# Side-chain changes in a minibinder against a Juglandaceae invertase inhibitor

Target, an invertase inhibitor from Juglandaceae: MKTISKLFFLLFFTLWLHKILAAHGEIPDLIPIACDRTLHKDLCRNNLESDPESIEAVDVHGLTVVAIKQAATNATNIRDYITKLDEGTSDEVVHQCLSDCFQNYEDAIDQLDDSLNALESKRYDDVVTWVTAAMNDALTCDEGFKDQGRQSPLANLRNLFDPLCSIVLSLTNQLKQ

Starting minibinder: DPPISPADRARVAALIAQIRRHARRINREGPGADPRQRRLLRNALRQLRAVDPGAYERVIRELR

A model of the two together, with the target as the first chain:
């Protein structure tokens, strides 16, 4: 009787553990598959795998939501950094360029938010338009410095922002198929 | 085979949206409009003209 009870508990625990492992095994390896179709495979995997919302995503739509939010967070950090740079400058030309860049990244943040709304409505061409507009805002900021014969202090920050937006575009194109 | 690639179409659509945004801000603010919006509008128009001169001409007529 005690020996049978222990075997029954072990069997029940084994079945329960198998159910938990099977539930995890039923989740497709979505992140590597989706990210392998991007131009930034390692960045895509690392950034999405670091976010619990991506790990719990059941389709590419959920991954795209996280990717847009990550791009918007990065743009927000850049905007806040612009404010810090502007407080430290007395050069009127640099101040004007930084003021223009602040507006560029404000618009980029708004456009990435608009892309989330478009994604929810499955308006994928609008997602592409708004994410492309956000990338163009970042470029326009740097070109504004170049137009004044200056080197942009923000150009290195696009080394992350542009790939983040590119990942969103690649994921959105997967949804259009 | 269209003369504009899909990437260029997305770029043109984005530039037109940005131009309209800056123009609406300028109209809302009137004569005292933030000079930053005029600079950004001019920049977006320059970029549109470089990518798609035909779209540029259509947008200029719209803004009149």
């Amino acid at each position: 009787m005690k020996t049978i009870s222990k075997l029954f508990f072990l069997l029940f625990f084994t079945l329960w553990l198998h159910k938990i492992l099977a539930a995890h095994g039923e989740i497709p390896d979505l992140i590597p598959i989706a990210c392998d179709r991007t131009l930034h495979k390692d960045l895509c995997r690392n950034n999405l795998e670091s976010d619990p919302e991506s790990i719990e995503a059941v389709d590419v739509h959920g991954l795209t939501v996280v990717a847009i939010k990550q791009a918007a967070t990065n743009a927000t950090n850049i905007r806040d950094y612009i404010t810090k740079l502007d407080e430290g400058t007395s050069d009127e030309v640099v101040h004007q360029c930084l003021s223009d860049c602040f507006q560029n990244y404000e618009d980029a943040i708004d456009q990435l938010d608009d892309s989330l709304n478009a994604l929810e409505s499955k308006r994928y061409d609008d997602v592409v338009t708004w994410v492309t507009a956000a990338m163009n805002d970042a470029l326009t900021c740097d070109e504004g410095f170049k137009d004044q014969g200056r080197q942009s202090p923000l150009a290195n920050l696009r080394n992350l922002f542009d790939p983040l937006c590119s990942i969103v575009l690649s994921l959105t194109n997967q949804l259009k198929q | 085979d269209p003369p504009i690639s899909p990437a260029d179409r997305a770029r043109v659509a984005a530039l037109i949206a940005q131009i309209r945004r800056h123009a609406r801000r300028i109209n809302r603010e009137g004569p005292g409009a933030d000079p930053r919006q005029r600079r950004l509008l001019r920049n977006a128009l320059r970029q549109l003209r470089a990518v798609d001169p035909g779209a540029y001409e259509r947008v200029i007529r719209e803004l009149r």

All structures and binding outcomes described here are computed predictions, not measurements.

## Binder arginines facing target aspartates

Round 1 makes the change R21F in binder helix 1, and the variant scores far below the starting design. Arg21 forms salt bridges with target Asp107 and Asp114 and rests against Gln111. With phenylalanine, the binder cannot be placed reliably, probably because an aromatic ring offers these acidic residues neither charge nor hydrogen bonds.

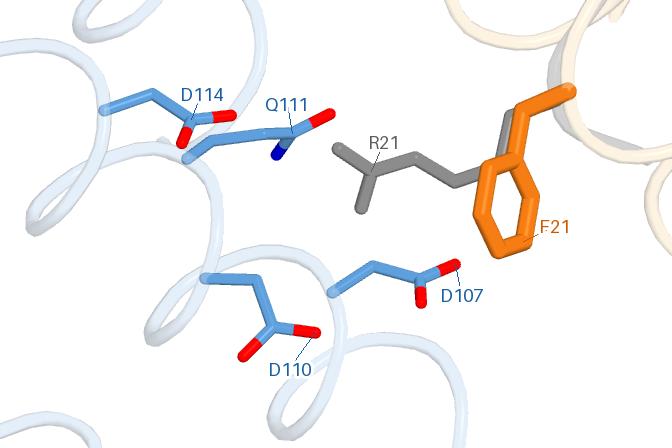
R21F overlaid on the earlier pose, with the old side chain in gray, the new one in orange and target Asp107, Asp110, Gln111 and Asp114 in blue. In every panel, a dashed line is a polar contact in that particular model; the description keeps to bonds found in a majority of the models.

Round 2 introduces R36A in helix 2, and predicted binding is reduced. Arg36 hydrogen-bonds to target Ser99, including its backbone, and lies against Asp100 and Gln103. Alanine only grazes Asp100 and appears too short to replace these interactions.

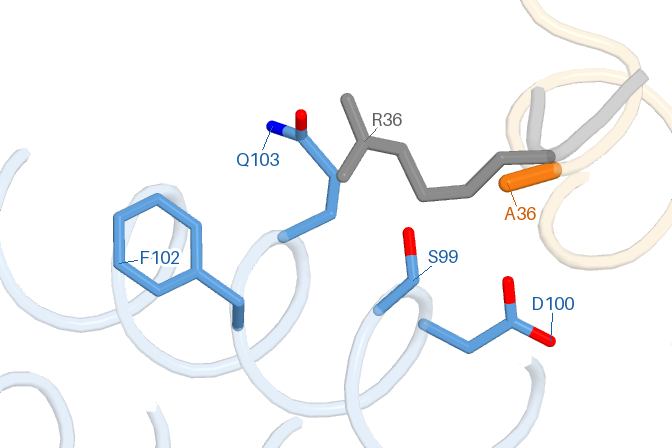
R36A beside target Ser99, Asp100, Phe102 and Gln103.

In round 3, R39D in helix 2 gives a large predicted loss. Arg39 makes a salt bridge with target Asp100 and both packs against and hydrogen-bonds to Gln96. The variant has no dependable binding geometry, plausibly because the change sets one negative charge against another. The starting sequence remains the working design.

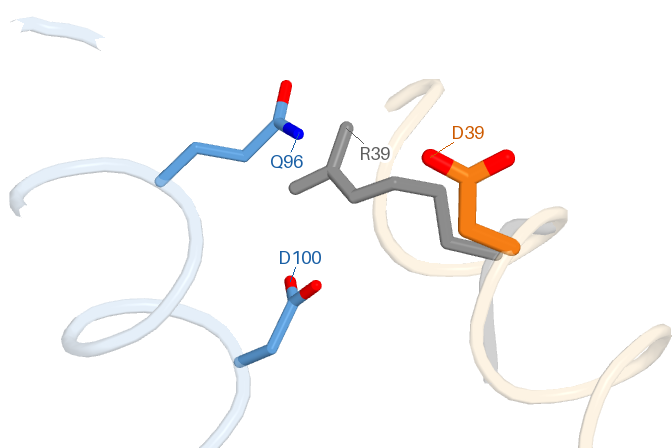
R39D overlaid on the earlier pose, with target Gln96 and Asp100.

## Helix 2 opposite target Thr140 and Ser99

Round 4 tests N43L in helix 2, which ranks better and enters the working design. Both side chains sit against target Thr140, while elsewhere binder Arg21 loses its packing against target Gln111. Leucine may suit the threonine methyl group better than a polar amide does, although no new contact accounts for the gain.

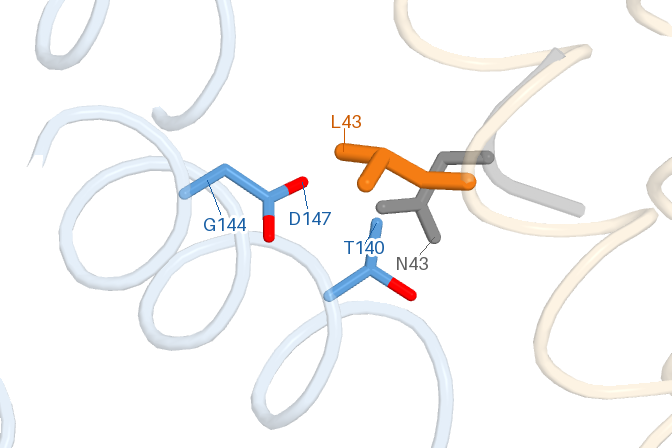
N43L with target Thr140, Gly144 and Asp147.

With R36K in round 5, predicted binding is essentially unchanged. Lysine keeps a hydrogen bond to target Ser99 and packs against Ser99, Asp100 and Gln103, but lacks arginine's bond to the backbone. Binder Arg21 also regains its packing against target Gln111. One long, positive side chain seems able to stand in for another, and the change is not kept.

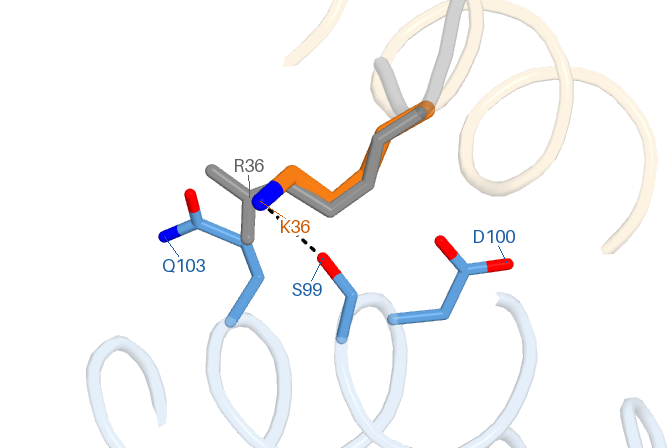
R36K next to target Ser99, Asp100 and Gln103.

Round 6 places R36L at the same site, and it scores far below the working design. The binder adopts a different pose, in which Leu36 lies against target Met135 and Leu139 instead of Ser99, Asp100 and Gln103. A leucine side chain cannot form hydrogen bonds, which may explain why it leaves the polar patch for a hydrophobic one.

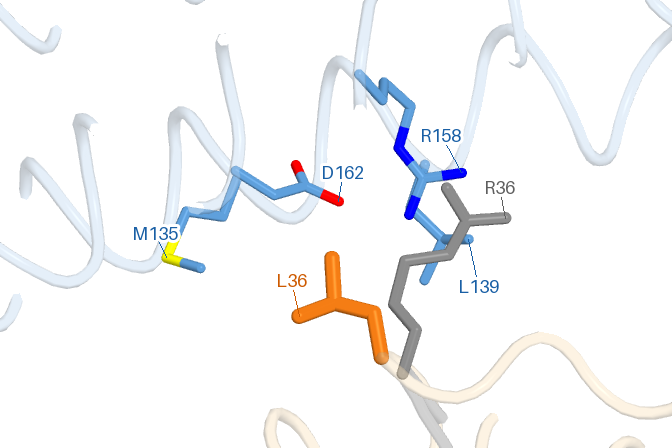
R36L with target Met135, Leu139, Arg158 and Asp162, the earlier binder overlaid on the new pose.

Round 7, R36Q, brings a predicted gain and is carried forward alongside N43L. Glutamine preserves arginine's hydrogen bonds to target Ser99 and its packing against Asp100 and Gln103, and adds a hydrogen bond to Asp100. Elsewhere, binder Leu15 meets target Asn136, while binder Gln37 loses its hydrogen bond to target Gln103. Taken with the alanine, lysine and leucine variants, this suggests that position 36 needs reach and hydrogen bonding more than positive charge.

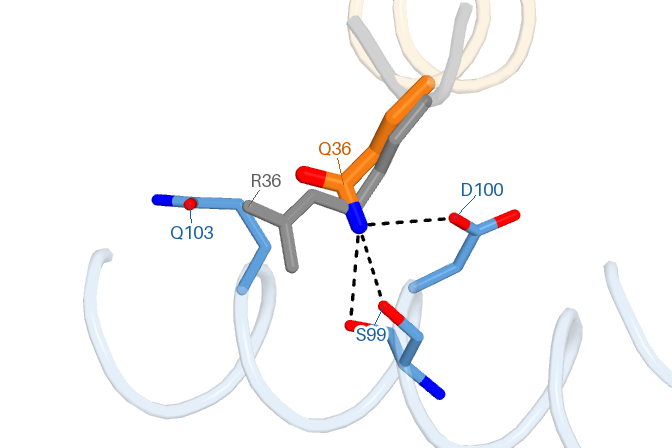
R36Q facing target Ser99, Asp100 and Gln103.

## The helix 1 face

Round 8 makes the change A17I, and predicted binding is improved, so Ile17 joins the working design. Like alanine, isoleucine contacts target Trp130, and its larger hydrocarbon side chain probably covers more of the indole ring. The gain comes despite the loss of a salt bridge between binder Arg46 and target Glu143.

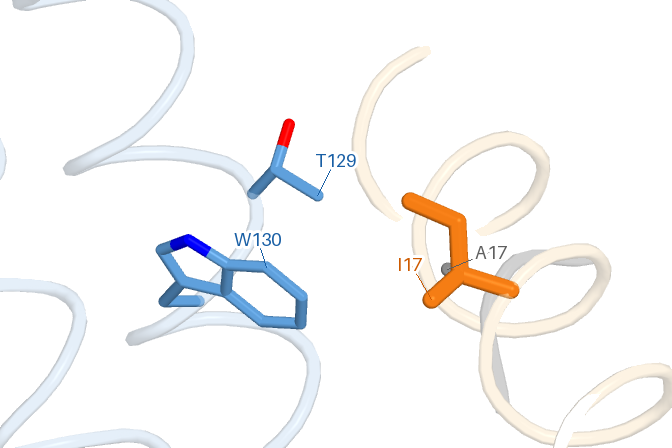
A17I beside target Thr129 and Trp130.

In round 9, Q18N ranks worse than the working design. Gln18 hydrogen-bonds to target Gln111, Asn136, Asp137 and the backbone of Ala133, and also packs against Ala133. Asparagine gives up that packing and the Asn136 bond, and binder Arg21 loses its hydrogen bond to target Gln111. The same amide on a shorter stem apparently cannot span all these partners.

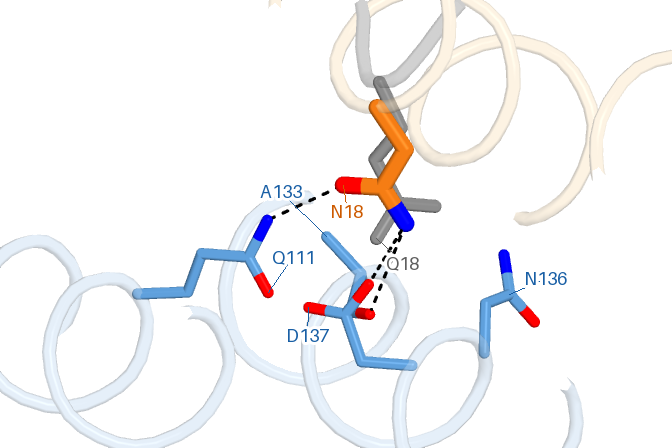
Q18N among target Gln111, Ala133, Asn136 and Asp137.

Round 10 introduces H22K, which scores about level with the working design and is not retained. His22 only brushes target Asp107, whereas lysine forms a salt bridge with it. However, binder Arg21 and Arg25 lose their own bridges to that aspartate, and Arg21 loses its hydrogen bond to target Gln111. New packing joins binder Arg21, Leu43 and Gln47 to target Trp130, Gly144 and Leu139, respectively. The added charge seems to trade interactions with little net effect.

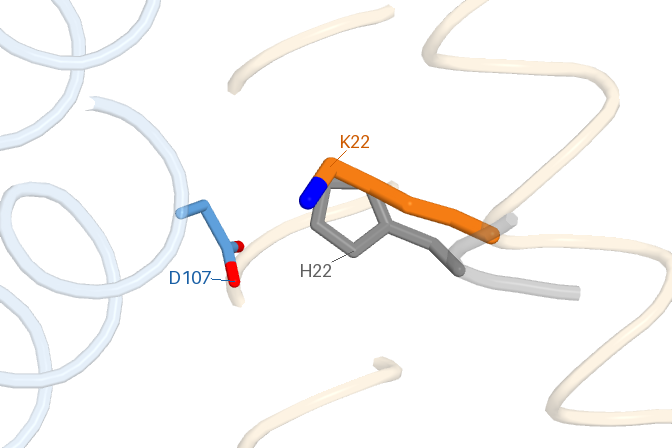
H22K near target Asp107.

R11Q, in round 11, produces a predicted loss. Arginine and glutamine both hydrogen-bond to target Asn136, so the contacts do not explain the result. One possibility is that a positive charge helps at longer range against this acidic surface.

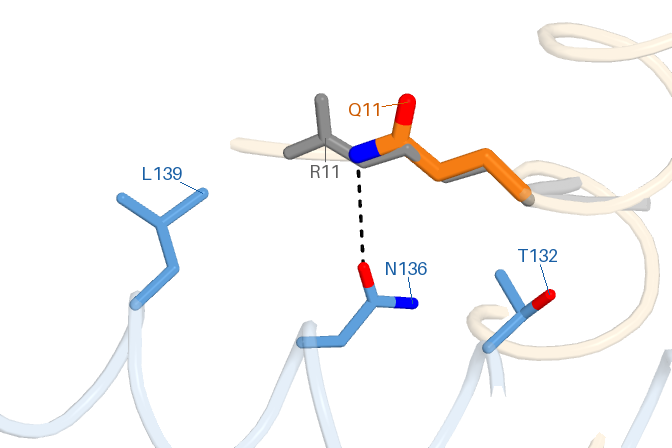
R11Q with target Thr132, Asn136 and Leu139.

Round 12 tests R21G, and predicted binding is sharply reduced. In the working design, Arg21 lies against target Asp107, forms a salt bridge with it and hydrogen-bonds to Gln111. Glycine makes no consistent contact, and the links from binder Gln18 to target Gln111 and from binder Leu40 to target Asp100 also disappear. As with R21F, the missing charged group is a likely cause, and glycine may also loosen the helix.

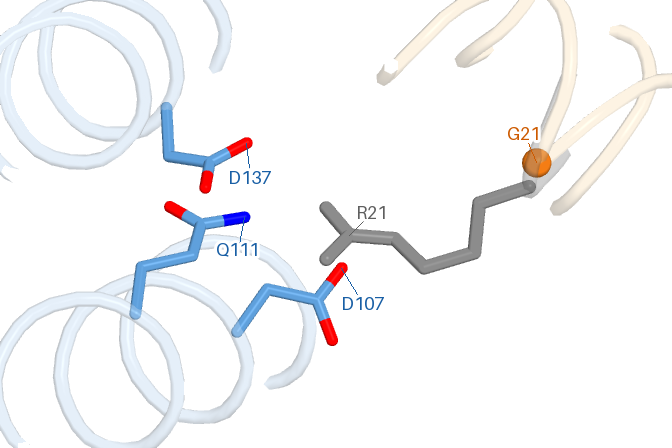
R21G opposite target Asp107, Gln111 and Asp137.

## Along the target helix from Ser99 to Gln111

In round 13, L40F in helix 2 leaves predicted binding about the same, and leucine stays. Leu40 rests on target Asp100 and Gln103. Phenylalanine keeps both and reaches Asn104, but binder Gln36 loses a hydrogen bond to target Ser99, which may cancel any benefit from the extra packing.

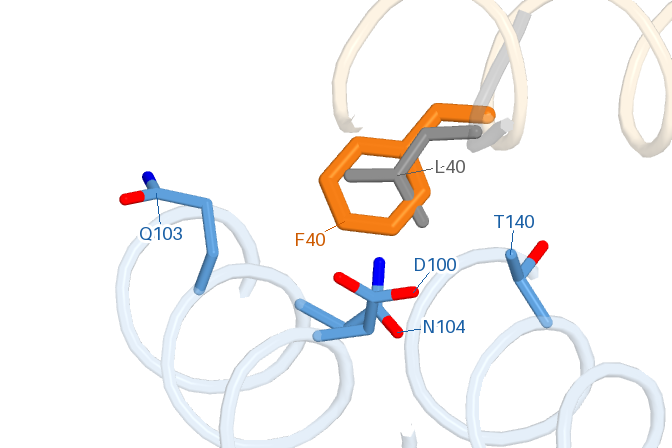
L40F with target Asp100, Gln103, Asn104 and Thr140.

Round 14 makes the change Q37K, also in helix 2, and the variant ranks far worse. Gln37 has only a glancing contact with target Gln103, and lysine has no persistent contact at all. So small a difference does not explain so large a predicted loss, but the result shows that an acidic target does not reward every added positive charge.

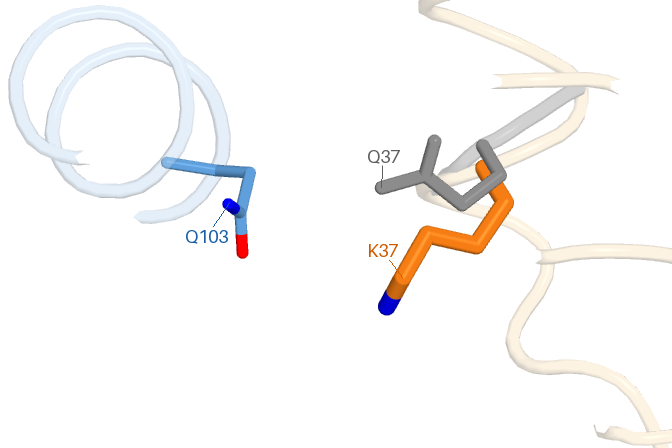
Q37K near target Gln103.

With R21Q in round 15, the binder scores far below the working design. Arginine's salt bridge to target Asp107 and hydrogen bond to Gln111 give way to marginal contacts, and binder Gln18 also loses its bond to target Gln111. Aromatic, minimal and neutral polar replacements all bring large predicted losses here, suggesting that this helix 1 position depends on arginine's combination of length and charge.

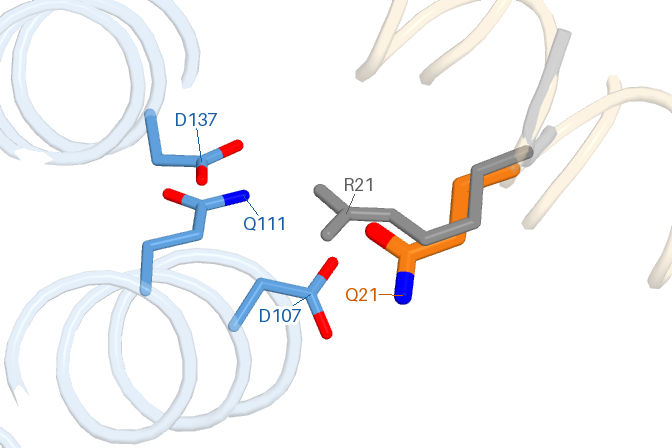
R21Q beside target Asp107, Gln111 and Asp137.

Round 16 introduces Q36P in helix 2, with a large predicted loss. Glutamine's hydrogen bonds to target Ser99 and Asp100 vanish, and proline only skims those residues. Binder Leu40 loses its packing against target Asp100, while binder Arg39 gains packing there and binder Gln37 hydrogen-bonds to target Gln103. These new contacts apparently cannot make up for a residue that donates no hydrogen bonds and may distort the helix.

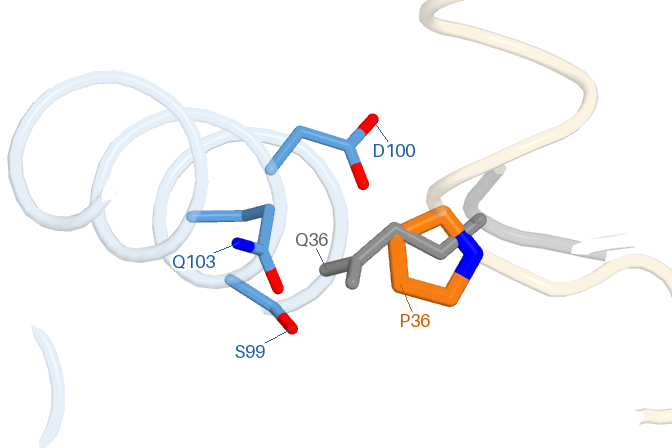
Q36P with target Ser99, Asp100 and Gln103.

## The whole interface

The best design is the working design from round 8. It carries A17I, R36Q and N43L, ranks far better than the starting design, and has a confidently predicted interface.

Final minibinder: DPPISPADRARVAALIIQIRRHARRINREGPGADPQQRRLLRLALRQLRAVDPGAYERVIRELR

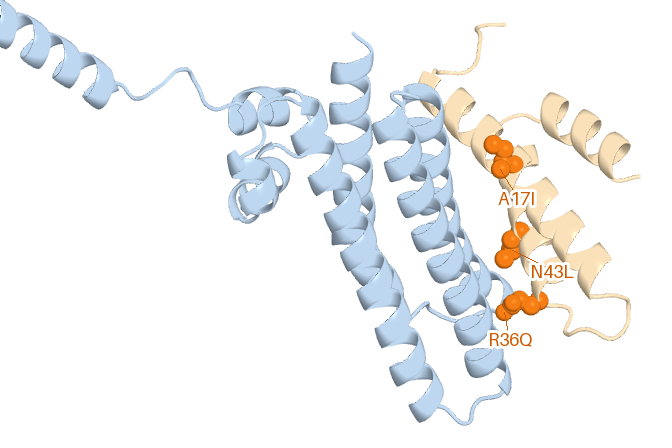
The final complex, with the target in pale blue, the binder in pale orange and the side chains introduced by A17I, R36Q and N43L as orange spheres.

Against this acidic, helical surface, the predictions favor long polar side chains that reach specific partners. Binder Arg21, facing target Asp107 and Gln111, and binder Arg39, facing target Asp100, appear to be key charged anchors. Arginine is also preferred to glutamine at binder position 11. Glutamine is the best residue tried at positions 18 and 36, where it hydrogen-bonds to both target side chains and backbone. Binder Arg25, Arg42 and Arg46 form further salt bridges, but their importance is untested.

The predictions also favor hydrophobic side chains at particular sites: isoleucine at binder position 17 against target Trp130, and leucine at position 43 against target Thr140. Extra bulk at binder position 40 and extra charge at position 22 bring no clear predicted benefit. They disfavor replacing binder Arg21 with an uncharged residue, reversing the charge at position 39, shortening Gln18, placing lysine at position 37, and putting alanine, leucine or proline at position 36.